Researcher: The target is a bacterial lactoylglutathione lyase-like lyase, with this sequence: MENPSTLLVVHNLIVSRYFYVDILGLNIVEEHEDSLKLKSGSHNVFMFQGTMEATNYEHGYNSNSSLVLTVSNLDEKINELKSKGVVFVHKSPNENRWGRYAAFKDPSGIVNELMEFSPNK

The starting minibinder is: MRETKEEREEKFKAALRAVIEFFRRRVREEGDEDARRTLKALRRLARVLGREKGDAFYDELIA

Computed backbone of the complex, before any changes:
Amino acid sequence: MENPSTLLVVHNLIVSRYFYVDILGLNIVEEHEDSLKLKSGSHNVFMFQGTMEATNYEHGYNSNSSLVLTVSNLDEKINELKSKGVVFVHKSPNENRWGRYAAFKDPSGIVNELMEFSPNK
Amino acid sequence: MRETKEEREEKFKAALRAVIEFFRRRVREEGDEDARRTLKALRRLARVLGREKGDAFYDELIA
Repeated sequence: MENPSTLLVVHNLIVSRYFYVDILGLNIVEEHEDSLKLKSGSHNVFMFQGTMEATNYEHGYNSNSSLVLTVSNLDEKINELKSKGVVFVHKSPNENRWGRYAAFKDPSGIVNELMEFSPNK
Repeated sequence: MRETKEEREEKFKAALRAVIEFFRRRVREEGDEDARRTLKALRRLARVLGREKGDAFYDELIA
């Protein structure tokens, strides 16, 4: 298996398109009435509209996977996205063995992350 | 067949209203703190209409 993709089931494609394209800067590859194909670098992100109930995302209960968007400078990107109205889950970035990351809410309540990976030696 | 800017804006507002109302019900009925954070994000997103216009749009919905 190669080239994994992400599929998001969102509350509303019109609202989510604006968030992911106009605010986050992902590129539209295909746009259809009932679906959207976006790209982040070489990574495909597919979107379909679900029912409001089917897209009820509760942290720690309904989903344990996230879209992780790699950034070269986490602090700069956080400031940029905050100025565009993006709401982050925590007051400051977290850190793990692979780098620093910050989680944010999308318009469907999905939690995704920005991550700045640590340099390898 | 291409939509005008005004038609696109009205569709966006209608869509945003529906999503905001869904999360407002979650907060109102369940006291859902996670939904409250999503509402904060949606309020900020409304500002793509312009800060003053977006704030007015959101405030009218929650009145």

Modeller: All structures and effects of substitutions here are inferred from computation, not measured.

Researcher: The first design is Ala15→Leu/Phe22→His/Ala41→Met. In the binder's first helix, Ala15 rests on target Ile14, and Phe22 on His11 and Met52. In its second, Ala41 meets target Val87. Would dropping this design mean missing a better binder?

Modeller: No, predicted binding declines sharply. No reliable pose emerges, so the new contacts are unknown. Larger side chains may crowd the alanine sites, and histidine offers less hydrophobic surface than phenylalanine, but their effects can't be separated.

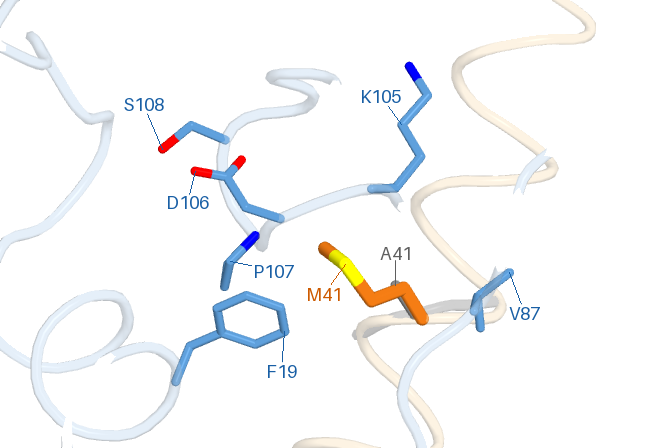
Ala41→Met near target Val87 and Pro107, with the variant laid onto the earlier pose (old side chain gray, new orange, target residues blue). Only one of the repeated predictions is pictured each time, with dashes for its possible hydrogen bonds; the description keeps to bonds found in a majority of the models.

Researcher: Binder Phe23, in the first helix, lies against target His11 and Ser108. Would Phe23→Asp be a gain or a loss?

Modeller: A predicted loss, again without a dependable pose. A carboxylate may be costly to shield from water here, and aspartate is a poor helix former.

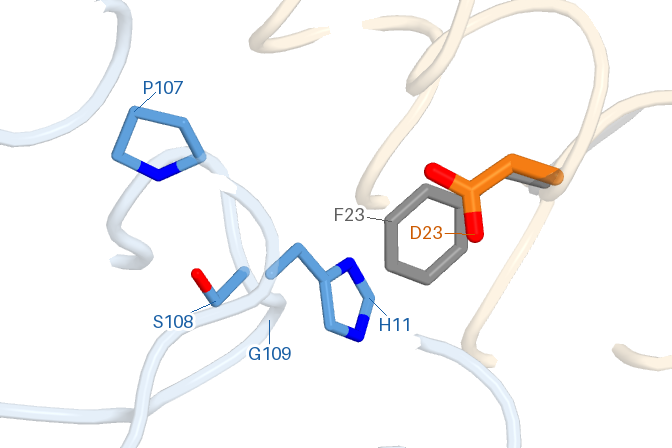
Phe23→Asp beside target His11, Pro107 and Ser108.

Researcher: In the same helix, Lys11 grazes target Ile14, and Val19 sits on Asn12. With Lys11→Leu/Val19→Ala, is binding stronger or weaker?

Modeller: Weaker, as modelled, so the starting design remains the running best. The pose is uncertain. Shortening Val19 could leave a gap, though losing the lysine might also matter.

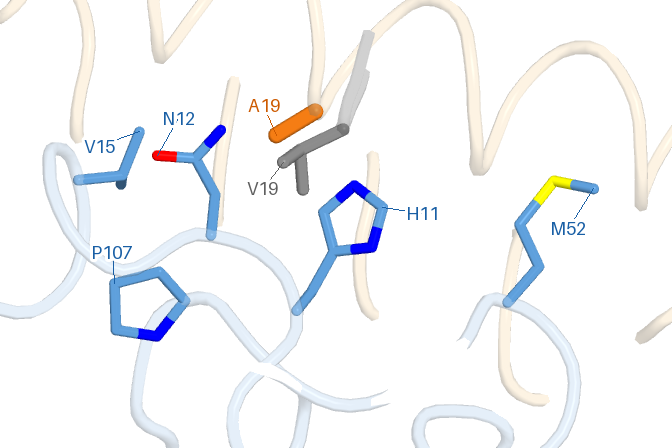
Val19→Ala near target Asn12, Val15 and Met52.

Researcher: Does binding rise after Phe22→Tyr/Phe23→Ala? Both binder rings touch target His11, with Phe22 also on Met52 and Phe23 on Ser108.

Modeller: Yes, it is predicted to rise, and this becomes the running best. Tyr22 keeps the old contacts, reaches target Glu53 and hydrogen-bonds to the Met52 backbone, while Ala23 makes no lasting contact. Binder Arg26 forms a salt bridge with target Glu58, although binder Asp32 also brings a like charge against that residue. Tyrosine's hydroxyl plausibly helps anchor the ring, but removing bulk at position 23 could contribute too.

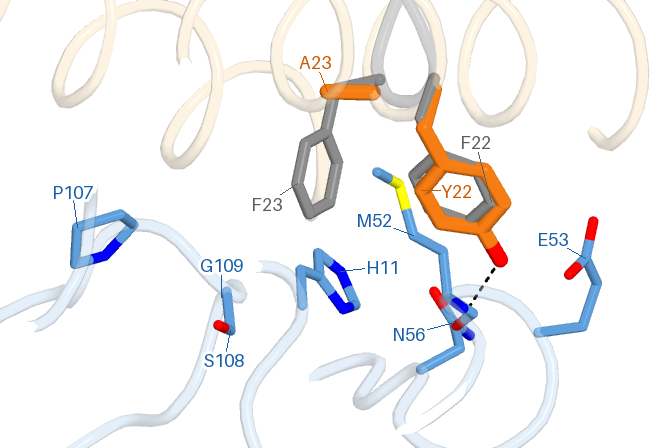
Phe22→Tyr/Phe23→Ala near target His11, Met52, Glu53 and Ser108.

Researcher: Ala56, in the binder's third helix, has no regular contact with the target. Would I regret ordering Ala56→Pro?

Modeller: No, it improves predicted binding and is carried forward. Pro56 also stays off the target, but binder Val48 gains contact with target Lys84 and Gly85, and binder Leu49 with Tyr18. Binder Arg26 loses its bonds to target Asn56 and Glu58, and Asp32 comes off Glu58. Proline's restricted backbone may act indirectly, changing how the helices settle.

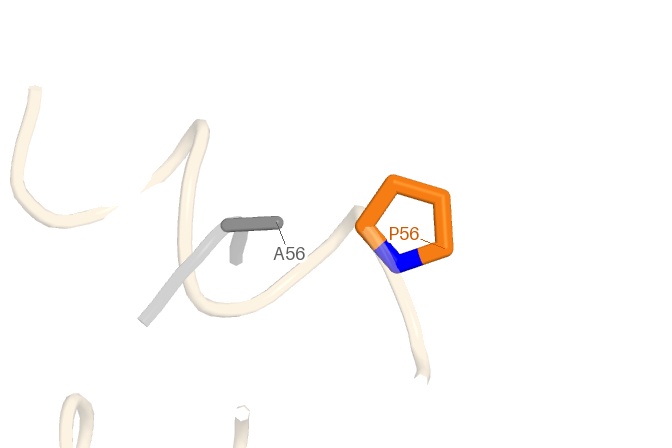
Ala56→Pro, with the old binder laid onto the new pose and no target residue close enough to draw.

Researcher: Binder Ala23 has no consistent partner on the target. True or false: Ala23→Gln would boost affinity.

Modeller: True, computed affinity goes up, giving a new running best. Gln23 only brushes target His11. Binder Val19 picks up Met52, and binder Leu45 trades Tyr18 for Phe19 and Gly85. A neutral, helix-friendly polar residue may suit this edge better than aspartate, though so light a contact hardly explains the gain.

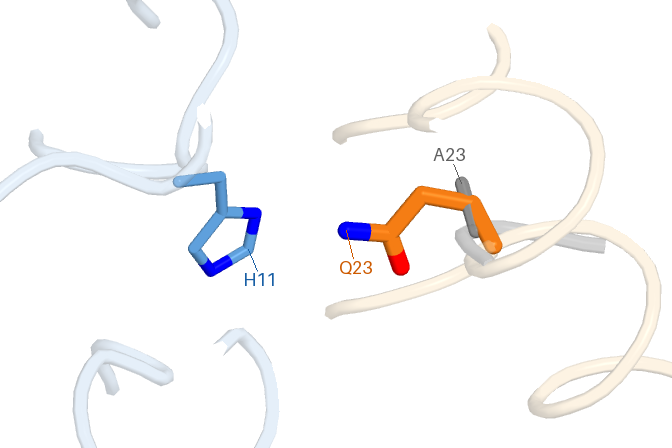
Ala23→Gln beside target His11.

Researcher: I'm tempted to skip Ala18→Glu/Arg37→Glu/Arg44→Gln. Binder Ala18 skims target Met52. On the second helix, Arg37 lies against target Lys105, and Arg44 against Gly85 and Val87. Would I miss a better binder?

Modeller: Yes, predicted binding improves, and all three join the running best. Glu18 lightly touches target Asn12 and Met52, Glu37 and Gln44 keep their predecessors' partners, and binder Val19 leaves Met52. Less positive charge near target Lys105 may help, but no new salt bridge appears and no single substitution can take the credit.

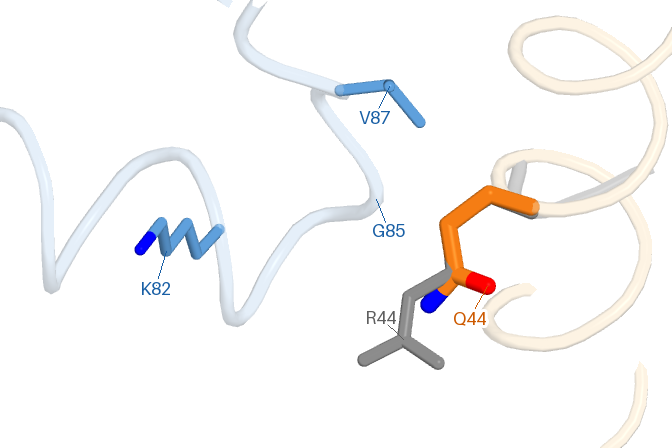
Arg44→Gln near target Lys82, Gly85 and Val87.

Researcher: Asp34, on the binder's second helix, forms a salt bridge with target Lys105. Is Asp34→Asn a gain or a loss?

Modeller: Neither in the prediction, so Asp34 stays. Asn34 hydrogen-bonds to the backbone of target Tyr57 instead, and binder Tyr22 loses Glu53. The new bond may compensate, or the salt bridge may contribute little.

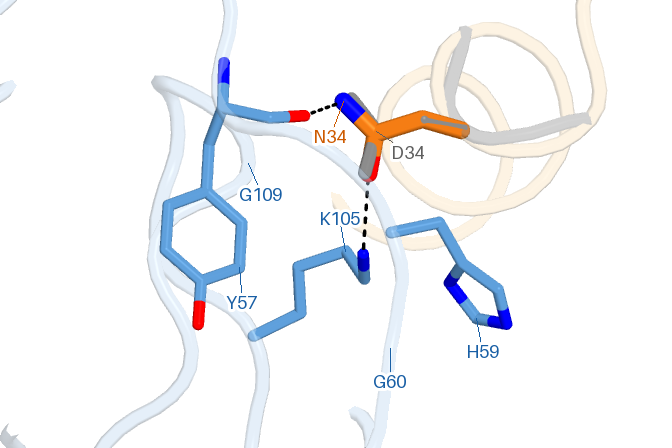
Asp34→Asn near target Tyr57 and Lys105.

Researcher: Leu45, further along that helix, nestles against target Phe19 and Gly85. Does Leu45→Arg make binding stronger or weaker?

Modeller: Much weaker, by prediction. Arg45 gives up those contacts, reaching target Ile23 and hydrogen-bonding to the Lys84 backbone. That bond probably cannot repay the cost of putting a long, charged side chain into a hydrophobic patch.

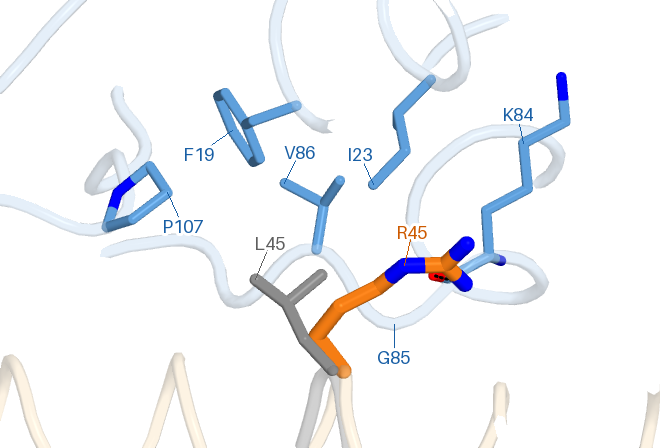
Leu45→Arg among target Phe19, Ile23, Lys84 and Gly85.

Researcher: Does binding rise with Glu18→Lys/Leu45→Tyr? Binder Glu18 grazes target Asn12 and Met52, while Leu45 has its seat on Phe19 and Gly85.

Modeller: No, modelled binding falls steeply. Lys18 just brushes Met52, and Tyr45 makes only glancing contact with Phe19, Lys84 and Gly85. Together with the arginine result, this suggests the site prefers leucine's size and nonpolar character, although the charge reversal at position 18 may share the blame.

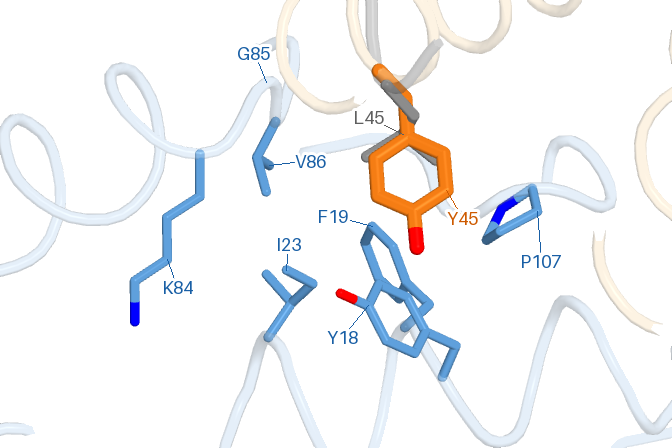
Leu45→Tyr among target Phe19, Lys84 and Gly85.

Researcher: Arg26, in the binder's first helix, now has no stable partner, and Leu49, in the second, rests on target Tyr18. Would I regret ordering Arg26→Lys/Leu49→Ile?

Modeller: Not really. Predicted binding is about unchanged, and neither is kept. Lys26 skims target Glu53 and Asn56, and Ile49 retains Tyr18. Binder Asp34 gains target Glu58, while Leu45 loses Phe19 and Gly85. Both substitutions preserve the side chain's character, which may explain the tolerance.

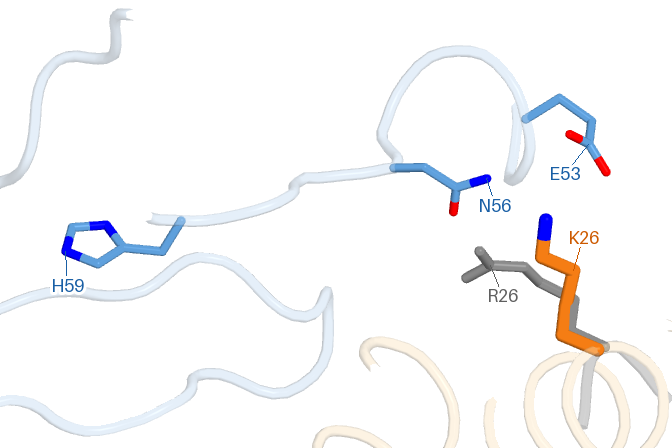
Arg26→Lys near target Glu53 and Asn56.

Researcher: True or false: Glu18→Asp/Arg26→Lys would raise affinity. Binder Glu18 is lightly against target Asn12 and Met52, and Arg26 is still unpaired.

Modeller: False; computed affinity stays level and the running best stands. Asp18 only grazes Met52, binder Val19 regains Met52, and Lys26 forms a salt bridge with target Glu53. Such a bridge may add little when water competes for both charges.

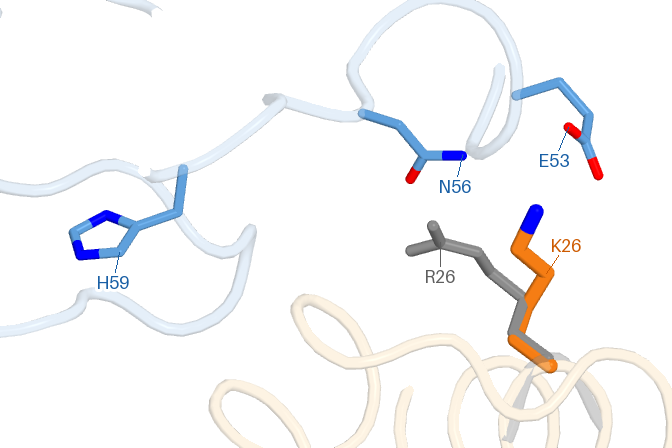
Arg26→Lys, from the design with Glu18→Asp, near target Glu53 and Asn56.

Researcher: Binder Glu37 leans on target Lys105. If I drop Glu37→Val from the panel, do I miss a better binder?

Modeller: No, it is expected to bind about the same, so Glu37 stays. Val37 also leans on Lys105, while binder Val19 gains Met52 and Tyr22 loses Glu53. A negative charge therefore seems unnecessary here; nonpolar contact with the lysine may suffice.

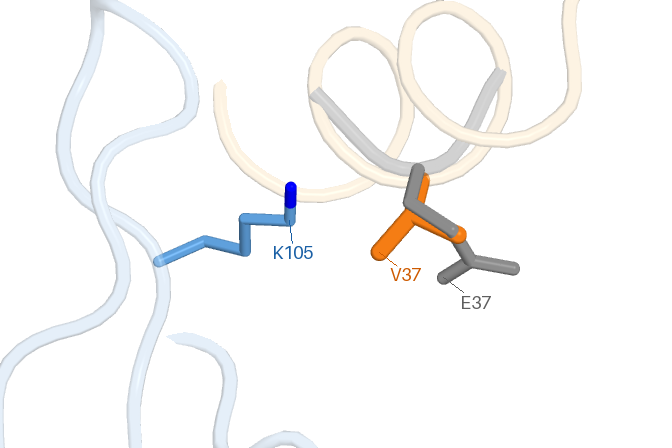
Glu37→Val beside target Lys105.

Researcher: Binder Glu3, in a loop, and Arg43, in the second helix, make no sustained target contact, while Gln44 covers target Gly85 and Val87. Is Glu3→Leu/Arg43→Lys/Gln44→Asn a gain or a loss?

Modeller: Neither, as modelled, and none is retained. Leu3 and Lys43 stay clear of the target. Asn44 keeps both partners and adds a hydrogen bond to the Gly85 backbone, perhaps merely replacing one made by water.

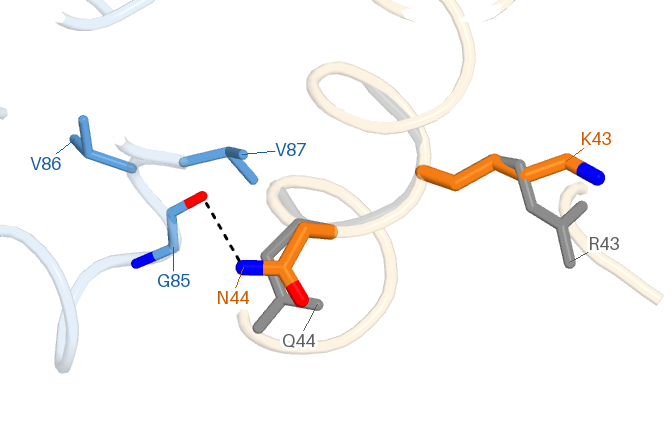
Arg43→Lys/Gln44→Asn near target Gly85, Val86 and Val87.

Researcher: Leu16, in the binder's first helix, contacts target Val15. Stronger or weaker with Leu16→Met?

Modeller: About equal in the prediction, so Leu16 remains. Met16 holds the same contact. Binder Glu18 gains a hydrogen bond to target Asn12 and Val19 reaches Val15, while Tyr22 loses Glu53. Either hydrophobic side chain seems able to cover the valine.

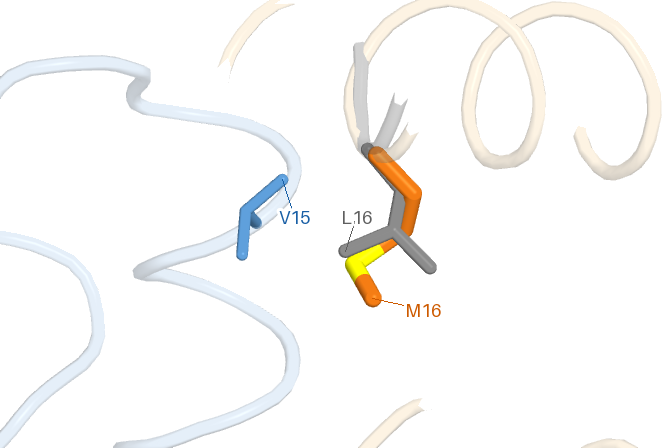
Leu16→Met beside target Val15.

Researcher: Binder Ala15 sits on target Ile14, and Thr38, in the second helix, on Gly109. Does binding rise after Ala15→Leu/Thr38→Asp?

Modeller: No, predicted binding drops heavily. Leu15 touches target Asn12 and Ile14, and binder Val19 loses Asn12. Asp38 leaves Gly109 for a salt bridge with Lys105, which binder Asp34 and Glu37 both let go. Leucine may be too bulky, or aspartate may disturb a close fit. Both designs containing Leu15 fare badly, but neither isolates it.

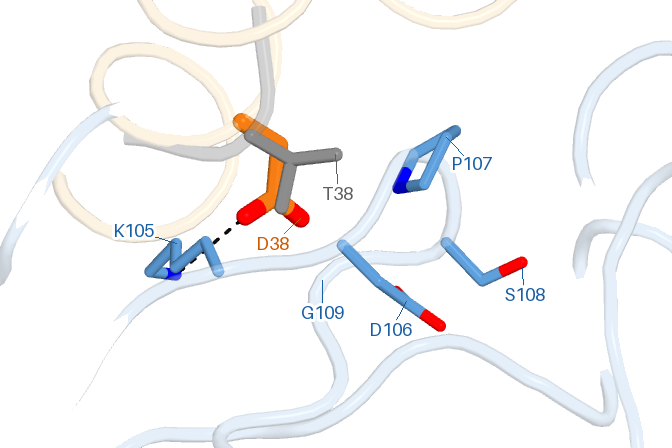
Thr38→Asp near target Lys105 and Gly109.

Researcher: On the binder's second helix, Asp34 pairs with target Lys105, and Leu42 lies on Pro107. Would I regret ordering Asp34→Asn/Leu42→His?

Modeller: Probably; predicted binding gets far worse. Asn34 hydrogen-bonds to target Lys105 and the Tyr57 backbone. His42 still touches Pro107 and bonds to its backbone, while binder Val19 gains Met52 and Leu45 shifts from Phe19 and Gly85 to Tyr18. Since Asp34→Asn alone changes little, histidine is the likely cause, its polar ring perhaps a poor substitute for leucine against proline.

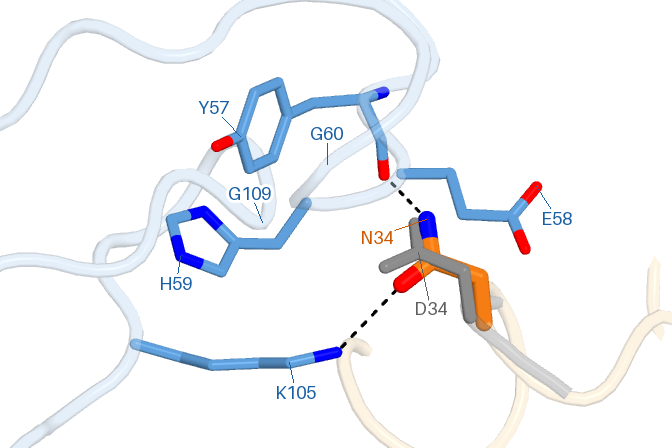
Asp34→Asn, from the design with Leu42→His, near target Tyr57 and Lys105.

Researcher: Which design comes out best overall?

Modeller: The one carrying Ala18→Glu/Phe22→Tyr/Phe23→Gln/Arg37→Glu/Arg44→Gln/Ala56→Pro. It is predicted to bind far better than the start, with a confidently modelled interface. Its sequence is: MRETKEEREEKFKAALREVIEYQRRRVREEGDEDARETLKALRQLARVLGREKGDPFYDELIA

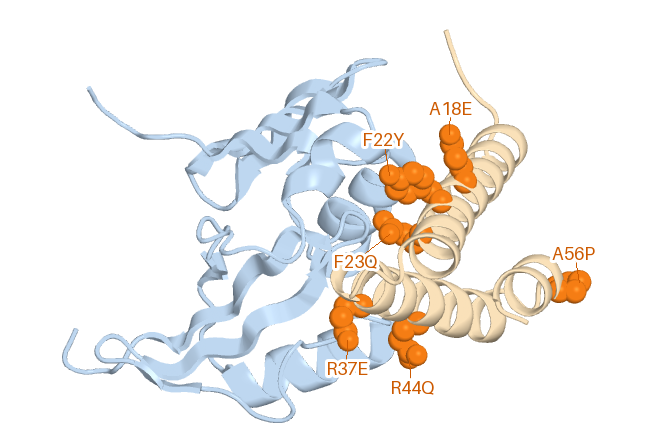
The whole final complex, with the target pale blue, the binder pale orange and side chains that differ from the start as orange spheres.

Researcher: What does this target want from a binder?

Modeller: The predictions favor two helices presenting mostly nonpolar faces. On the binder's first helix, Phe12, Ala15, Leu16 and Val19 cover target Asn12, Ile14, Val15 and Tyr18, and Tyr22 meets Met52 and Glu53. Methionine also serves at position 16, and neutral glutamine is preferred at 23.

On the second, the clearest preferences are leucine at 42, against target Pro107, and at 45, against Phe19 and Gly85. Thr38 on target Gly109, Ala41 on Val87, Val48 on Lys84 and Gly85, and Leu49 on Tyr18 complete that face. Binder positions 34, 37 and 44 accept some variety, and Pro56 helps from outside the interface.

The predictions argue against aspartate at binder position 23 and arginine at 45. From combined substitutions only, they also caution against histidine at 42, tyrosine at 45, aspartate at 38 and extra bulk at 15. An added hydrogen bond or salt bridge does not reliably improve predicted binding, especially when it comes at the expense of close nonpolar packing.